# Tuning a nanobody against a bacterial L,D-transpeptidase

Target, a bacterial L,D-transpeptidase: MGFLKDVIDKSYSKRVLFVNKKDQRLRLISQGKVYGEFYVTTARSGQTTISCDCKVGGKFRNIVLRGISRSYAKPVSYWIETTKYSYLFGVHDASWRKNFGTHRFLEDGSLGCINMHLKDIITVYNFVSPGDWFIIR

Starting nanobody: QVQLQESGGGLVQAGGSLRLSCAASGYTSRIKGYGWYRQAPGKEREFVAAIYPFNITEYADSVKGRFTISRDNAKNTVYLQMNSLKPEDTAVYYCAAQLSMLSGKLYWGQGTQVTVSS

Folding the sequences together gives this model.
């Protein structure tokens, strides 16, 4: 895959957290090798999960994500953000979501963040450090 | 200190349109999102719309399809375009700002009155 080559090339300098919105997968890459592949759910129709060649920023445990709507309060166990969009955008577990990585994300996907299963984000959280590549395409 | 100033309220006939503006000042580089709430007499303040970076938006069901939130980052200004207005849209409209999704704190403007007559 042509886009994967530049992502693979980046993996020789730092670990890569790579999210591909088209196939709804998150991949962990280091030294040209894929260490894990996980289902994610990104933004539904009418919303946007950003694209960026960014860096991993803050990592937090056991937080409540809050929006401007008072009814939006999402307890999450793991949070990983980009340095560019700290306190706004990230990858987190989503206990309210049953299925990940399906084409149904256009109907029932997120409002913008990248959702993944708790068991999977534990692996991702332990793999990446601040300053690693966080690439969303 | 974040300061928010709403404008654009007024009296309008049912079916009409109005555009609200909210100018932000102070600590504007820290603002992660803007929103609008409204409060009718004797009622609790209720969520109307929100906008985040990259035009990620959220709307209350009661206004979806009729209201559009937008922003001009160069002017630190957020807008609420209100179309197909109904008498039940009558309220004081408040601009809100959020500095972090890890906090529930909202910063509020003073409000602007919107009155929709039949």
């Amino acid at each position: 895959m042509g886009f994967l080559k530049d992502v693979i090339d980046k993996s020789y300098s730092k670990r890569v957290l790579f999210v591909n919105k088209k196939d709804q997968r998150l991949r962990l890459i280091s030294q040209g090798k894929v260490y894990g592949e996980f289902y994610v759910t990104t933004a539904r129709s009418g919303q946007t999960t950003i694209s960026c060649d960014c860096k991993v920023g803050g990592k937090f445990r056991n937080i409540v994500l809050r929006g401007i709507s008072r009814s939006y309060a999402k307890p999450v166990s793991y949070w990983i953000e980009t340095t560019k969009y700290s306190y706004l955008f990230g990858v987190h577990d989503a206990s309210w979501r049953k299925n990940f990585g399906t084409h149904r994300f256009l109907e029932d996907g997120s409002l913008g963040c990248i959702n993944m299963h708790l068991k999977d984000i534990i692996t991702v959280y332990n793999f990446v450090s601040p300053g690693d590549w966080f690439i969303i395409r | 200190q974040v300061q928010l100033q709403e404008s654009g309220g007024g009296l309008v006939q049912a079916g009409g349109s109005l555009r609200l503006s909210c100018a932000a000042s102070g600590y504007t580089s820290r603002i992660k999102g803007y929103g609008w709430y409204r409060q009718a007499p004797g009622k609790e303040r209720e969520f109307v719309a929100a906008i985040y970076p990259f035009n990620i938006t959220e709307y209350a069901d009661s206004v979806k399809g009729r209201f559009t939130i937008s922003r001009d980052n160069a002017k630190n200004t957020v807008y609420l375009q209100m179309n197909s207005l109904k008498p039940e849209d009558t309220a004081v409209y408040y601009c809100a700002a959020q500095l972090s999704m890890l906090s529930g704190k909202l910063y509020w403007g003073q409000g602007t009155q919107v009155t929709v007559s039949s």

The site combined target strands carrying F60, I63 to R66 and W79 with loops carrying Q47, I50, G67 to R70, Y72, Y85 to L88 and L111. Numbering is sequential along each chain, with no antibody scheme. All structures were modeled, so every effect on binding is a prediction rather than a measurement. Each variant was built on, and compared with, the best design so far, called the template.

## CDR3 and CDR1 near target R66 and Y87

The first variant was S103G+K105R. Binder S103 had grazed target R66, while K105 had no lasting contact. With both applied, predicted binding went up, and this became the template. G103 brushed target V64 and R105 brushed R70, while binder Y52, I56 and L102 gained packing on target G67, L111 and I63, respectively. Glycine may have let the loop settle, though neither mutation was tested alone.

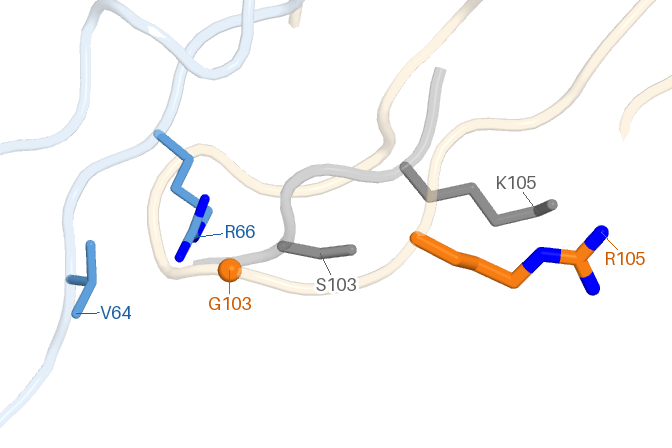
S103G+K105R near target V64 and R66, with old side chains in gray, new ones in orange and target residues in blue. Throughout, dashed lines are the polar contacts of just the one model drawn; only those that persist from model to model count as bonds in the text.

K32F replaced a CDR1 lysine that lay against target Y87 and L88. The modeled interface bound worse. F32 kept only L88, and binder P53 lost that residue, although M101 gained target L65, W79 and C113. A rigid ring perhaps fitted here less well than a flexible lysine.

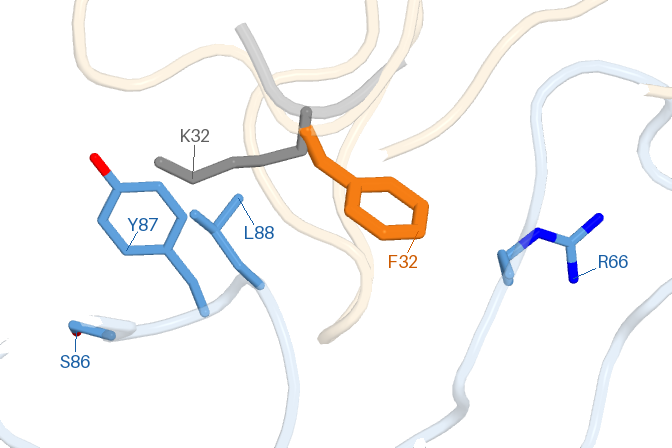
K32F beside target R66, S86, Y87 and L88.

## Around the target's G67 to R70 loop

In Y52L+I56T, binder Y52 had packed on target G67 and I68 and hydrogen-bonded to the I68 backbone, while I56 had touched L111. Predicted binding trailed the template's by far. No reliable pose emerged, so any explanation is tentative, but leucine lacks tyrosine's ring and hydroxyl, and threonine offers less nonpolar surface than isoleucine.

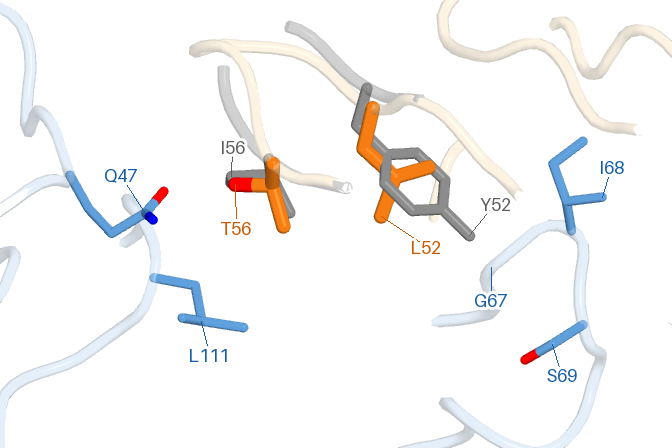
Y52L+I56T laid onto the template's pose, with target Q47, G67, I68, S69 and L111.

Q98R+G104Y changed CDR3. Q98 had rested on target G67 and I68 and hydrogen-bonded to R70 and the R66 backbone; the G104 backbone had also bonded to R70. For predicted binding, the pair was detrimental. R98 packed on R66 and G67 and bonded to the G67 backbone, and Y104 engaged R66. However, both R70 bonds vanished, as did binder L102's contact with target W79, suggesting that the larger side chains displaced the loop.

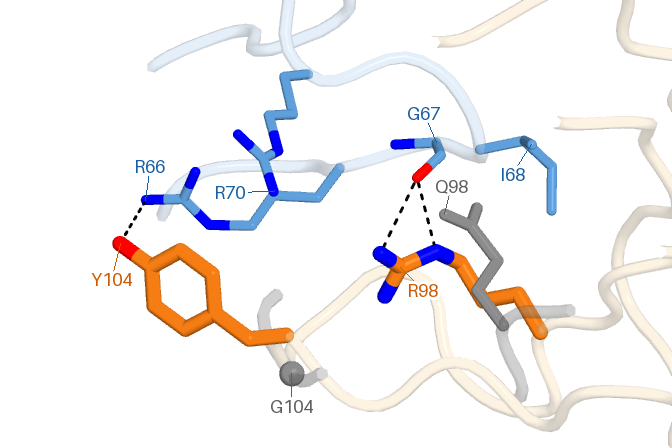
Q98R+G104Y with target R66, G67, I68 and R70.

## The F60 and W79 patch and neighboring surfaces

A50E+L102Y altered binder A50, which sat against target I68, and L102, which nestled among target F60, I63, W79 and Y87. With these substitutions, computed binding fell sharply. The model could not place the binder confidently. Glutamate may have put a charge against I68, or tyrosine may have been too large for the leucine's space.

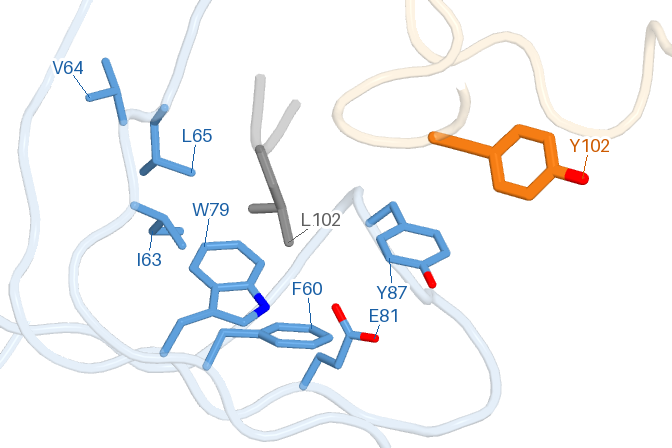
L102Y laid onto the template's pose, among target F60, I63, W79 and Y87.

Next came F54H+G103V, where binder F54 had covered target I50 and G103 had lightly touched V64. This interface was predicted to bind far worse, and its pose was uncertain. Histidine is a more polar partner for isoleucine, and branched valine restricts a backbone that glycine leaves free; either could have been responsible.

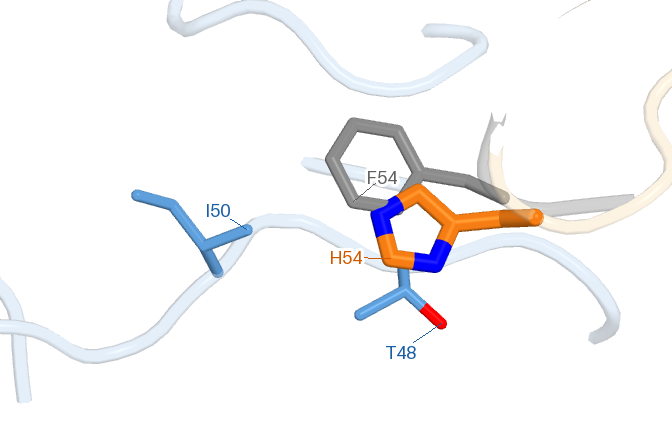
F54H laid onto the template's pose, beside target T48 and I50.

Y34R+L102R replaced a tyrosine that skimmed target I68, along with the leucine in the F60 patch. Expected binding lagged far behind the template's. No dependable pose was found, plausibly because both positions now presented a charge to largely nonpolar surfaces.

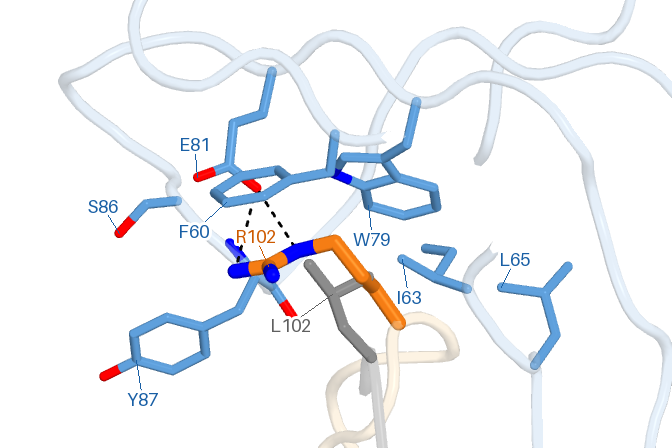
L102R with target F60, I63, W79, E81 and Y87.

Y52A+L102E removed the binder's ring at target G67 and I68 and again replaced that leucine. The combination was strongly detrimental to predicted binding. With no trustworthy pose to inspect, I could only suspect lost packing at position 52, a poorly accommodated charge at 102, or both.

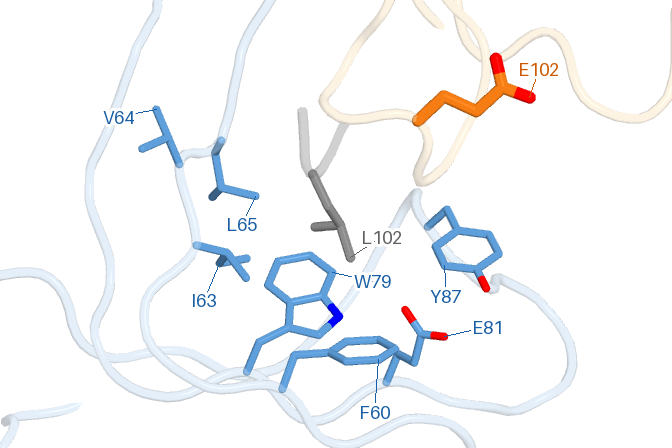
L102E from Y52A+L102E, laid onto the template's pose near target F60, I63, W79 and Y87.

I56S+L102E paired the same glutamate with a change to the isoleucine on target L111. When these were applied, modeled binding dropped steeply. S56 just reached target Q47, E102 held no stable contact, and binder M101 lost its backbone bond to target R66. The patch seemed to reject glutamate, though position 102 was never mutated alone.

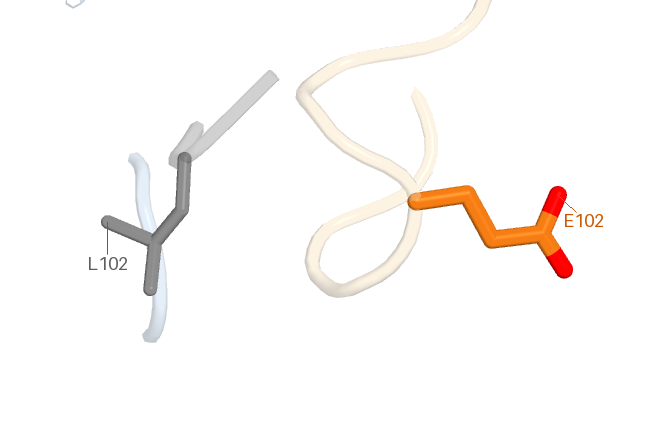
L102E from I56S+L102E, with the template laid onto the new pose and no target residue near enough to draw.

## CDR1 and the CDR3 glycines

R30H changed a CDR1 residue with no persistent target contact. The computed interface bound about the same, and the template stayed. H30 was equally uninvolved, which probably explains the result, although binder I56 lost its packing on target L111.

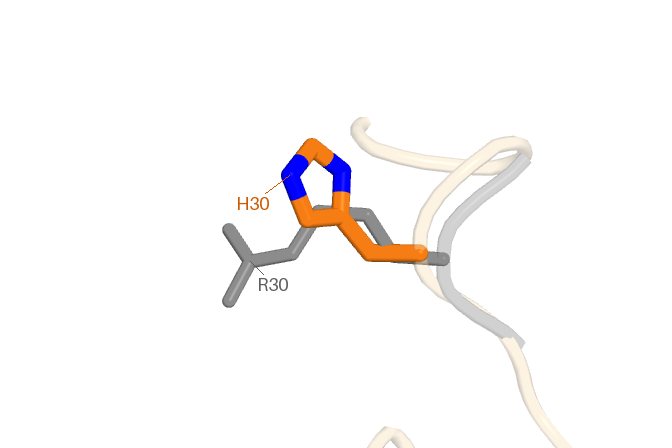
R30H, with no target residue near enough to draw.

G35A+G104N replaced binder G35, marginally in contact with target I68, and G104, whose backbone bonded to R70. Predicted binding fell far short of the template's, and the pose was unresolved. Either site may have lacked room for a side chain. The earlier G104Y variant was consistent with a preference for glycine at 104, without proving it.

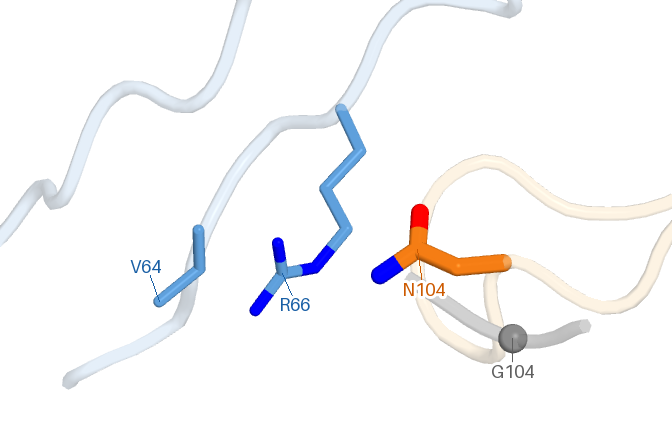
G104N near target V64 and R66.

## CDR2 and the stretch between target R66 and Y87

In E58D+M101R, binder E58 had hydrogen-bonded to target S69, while M101 had packed on L88 and made backbone-to-backbone bonds with R66 and Y87. For predicted binding, the pair was beneficial, and it became the template. D58 barely reached S69. R101 kept methionine's contacts and added L65 packing and another bond to the R66 backbone, while binder K32 gained a bond to the target's S86 backbone. Arginine likely suited the spot because its long stem can pack while its tip donates hydrogen bonds.

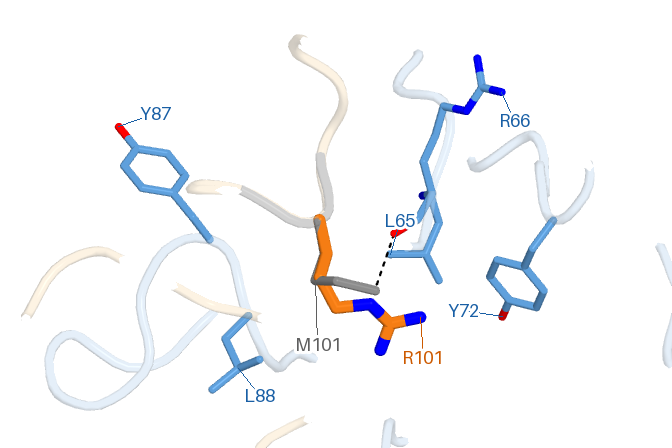
M101R with target L65, R66, Y72, Y87 and L88.

I56Y changed an isoleucine that by then only grazed target Q47 and L111. With tyrosine in place, predicted binding rose, so this was carried forward. Y56 packed on both residues, presumably because its ring spanned a gap that isoleucine could not. Binder R101 lost its extra R66 bond.

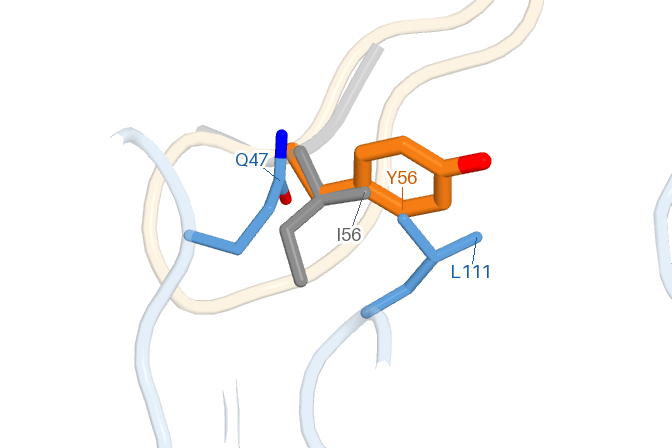
I56Y beside target Q47 and L111.

R30H+R101M combined the noncontacting CDR1 position with a return to methionine. In this template, R101 hydrogen-bonded to target Y72, besides its backbone bonds and L88 packing. The variant was predicted to bind worse. H30 stayed clear of the target, while M101 kept the backbone bonds and packed on Y87 and L88, but could not replace the Y72 bond.

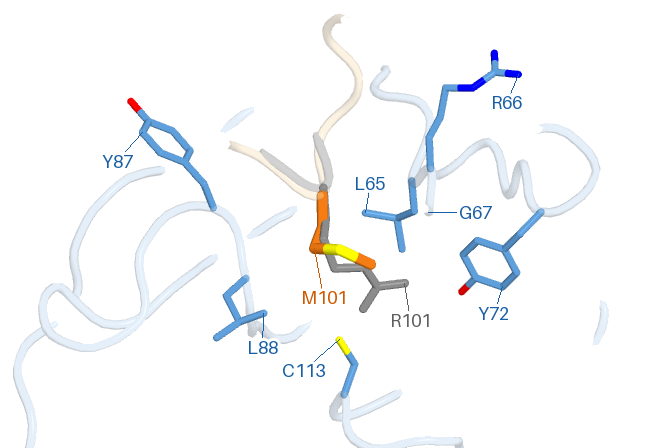
R101M from R30H+R101M, with target R66, Y72, Y87 and L88.

R101M alone removed the same Y72-bonded arginine. Modeled binding trailed the template's. Methionine made the same contacts as in the double mutant, and binder K32 lost target Y87. This isolated a preference for arginine, probably owing to its polar tip.

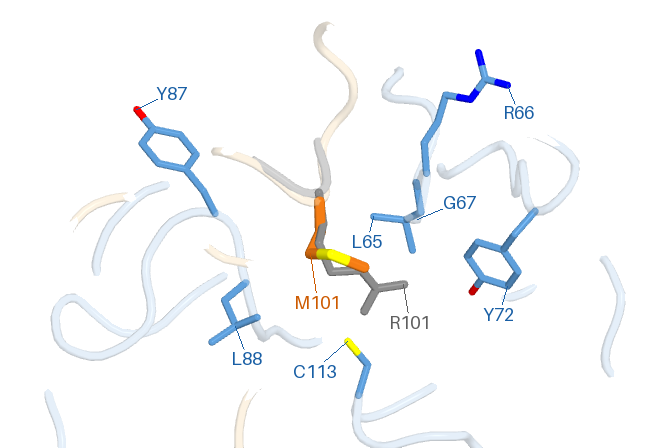
R101M alone, with target R66, Y72, Y87 and L88.

## What the target wants

The best design carried I56Y+E58D+M101R+S103G+K105R. It was predicted to bind far better than the starting nanobody, with moderate confidence in the interface.

Final nanobody: QVQLQESGGGLVQAGGSLRLSCAASGYTSRIKGYGWYRQAPGKEREFVAAIYPFNYTDYADSVKGRFTISRDNAKNTVYLQMNSLKPEDTAVYYCAAQLSRLGGRLYWGQGTQVTVSS

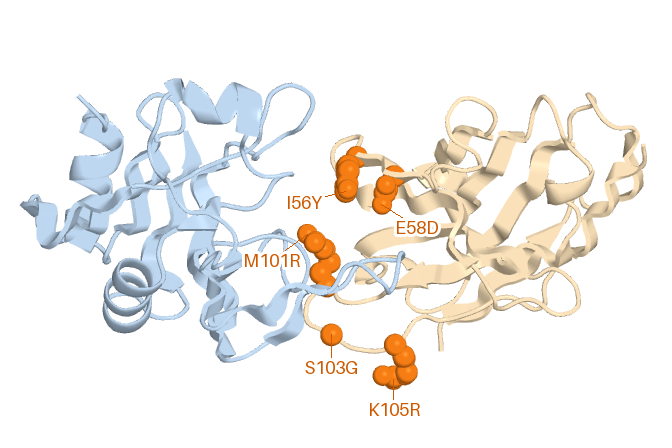
The final complex, with the target in pale blue, the binder in pale orange and the changed side chains as orange spheres.

The predictions favored surrounding target I68 with binder Y37, F47, A50, Y52, Q98 and L106, and hydrogen-bonding to that loop's backbone. In CDR3, they favored arginine at 101, paired by its backbone with target R66 and Y87, and leucine at 102 in the F60, I63, W79 and Y87 patch. Glycines at 103 and 104 supplied backbone bonds to target V64 and R70. At the edges, the models preferred tyrosine at 56 over target Q47 and L111, retained F54 on I50, and favored lysine over phenylalanine at 32.

They argued against charge or extra bulk at 102, a smaller residue at 52, and side chains in place of the CDR3 glycines, although these warnings all came from paired mutations.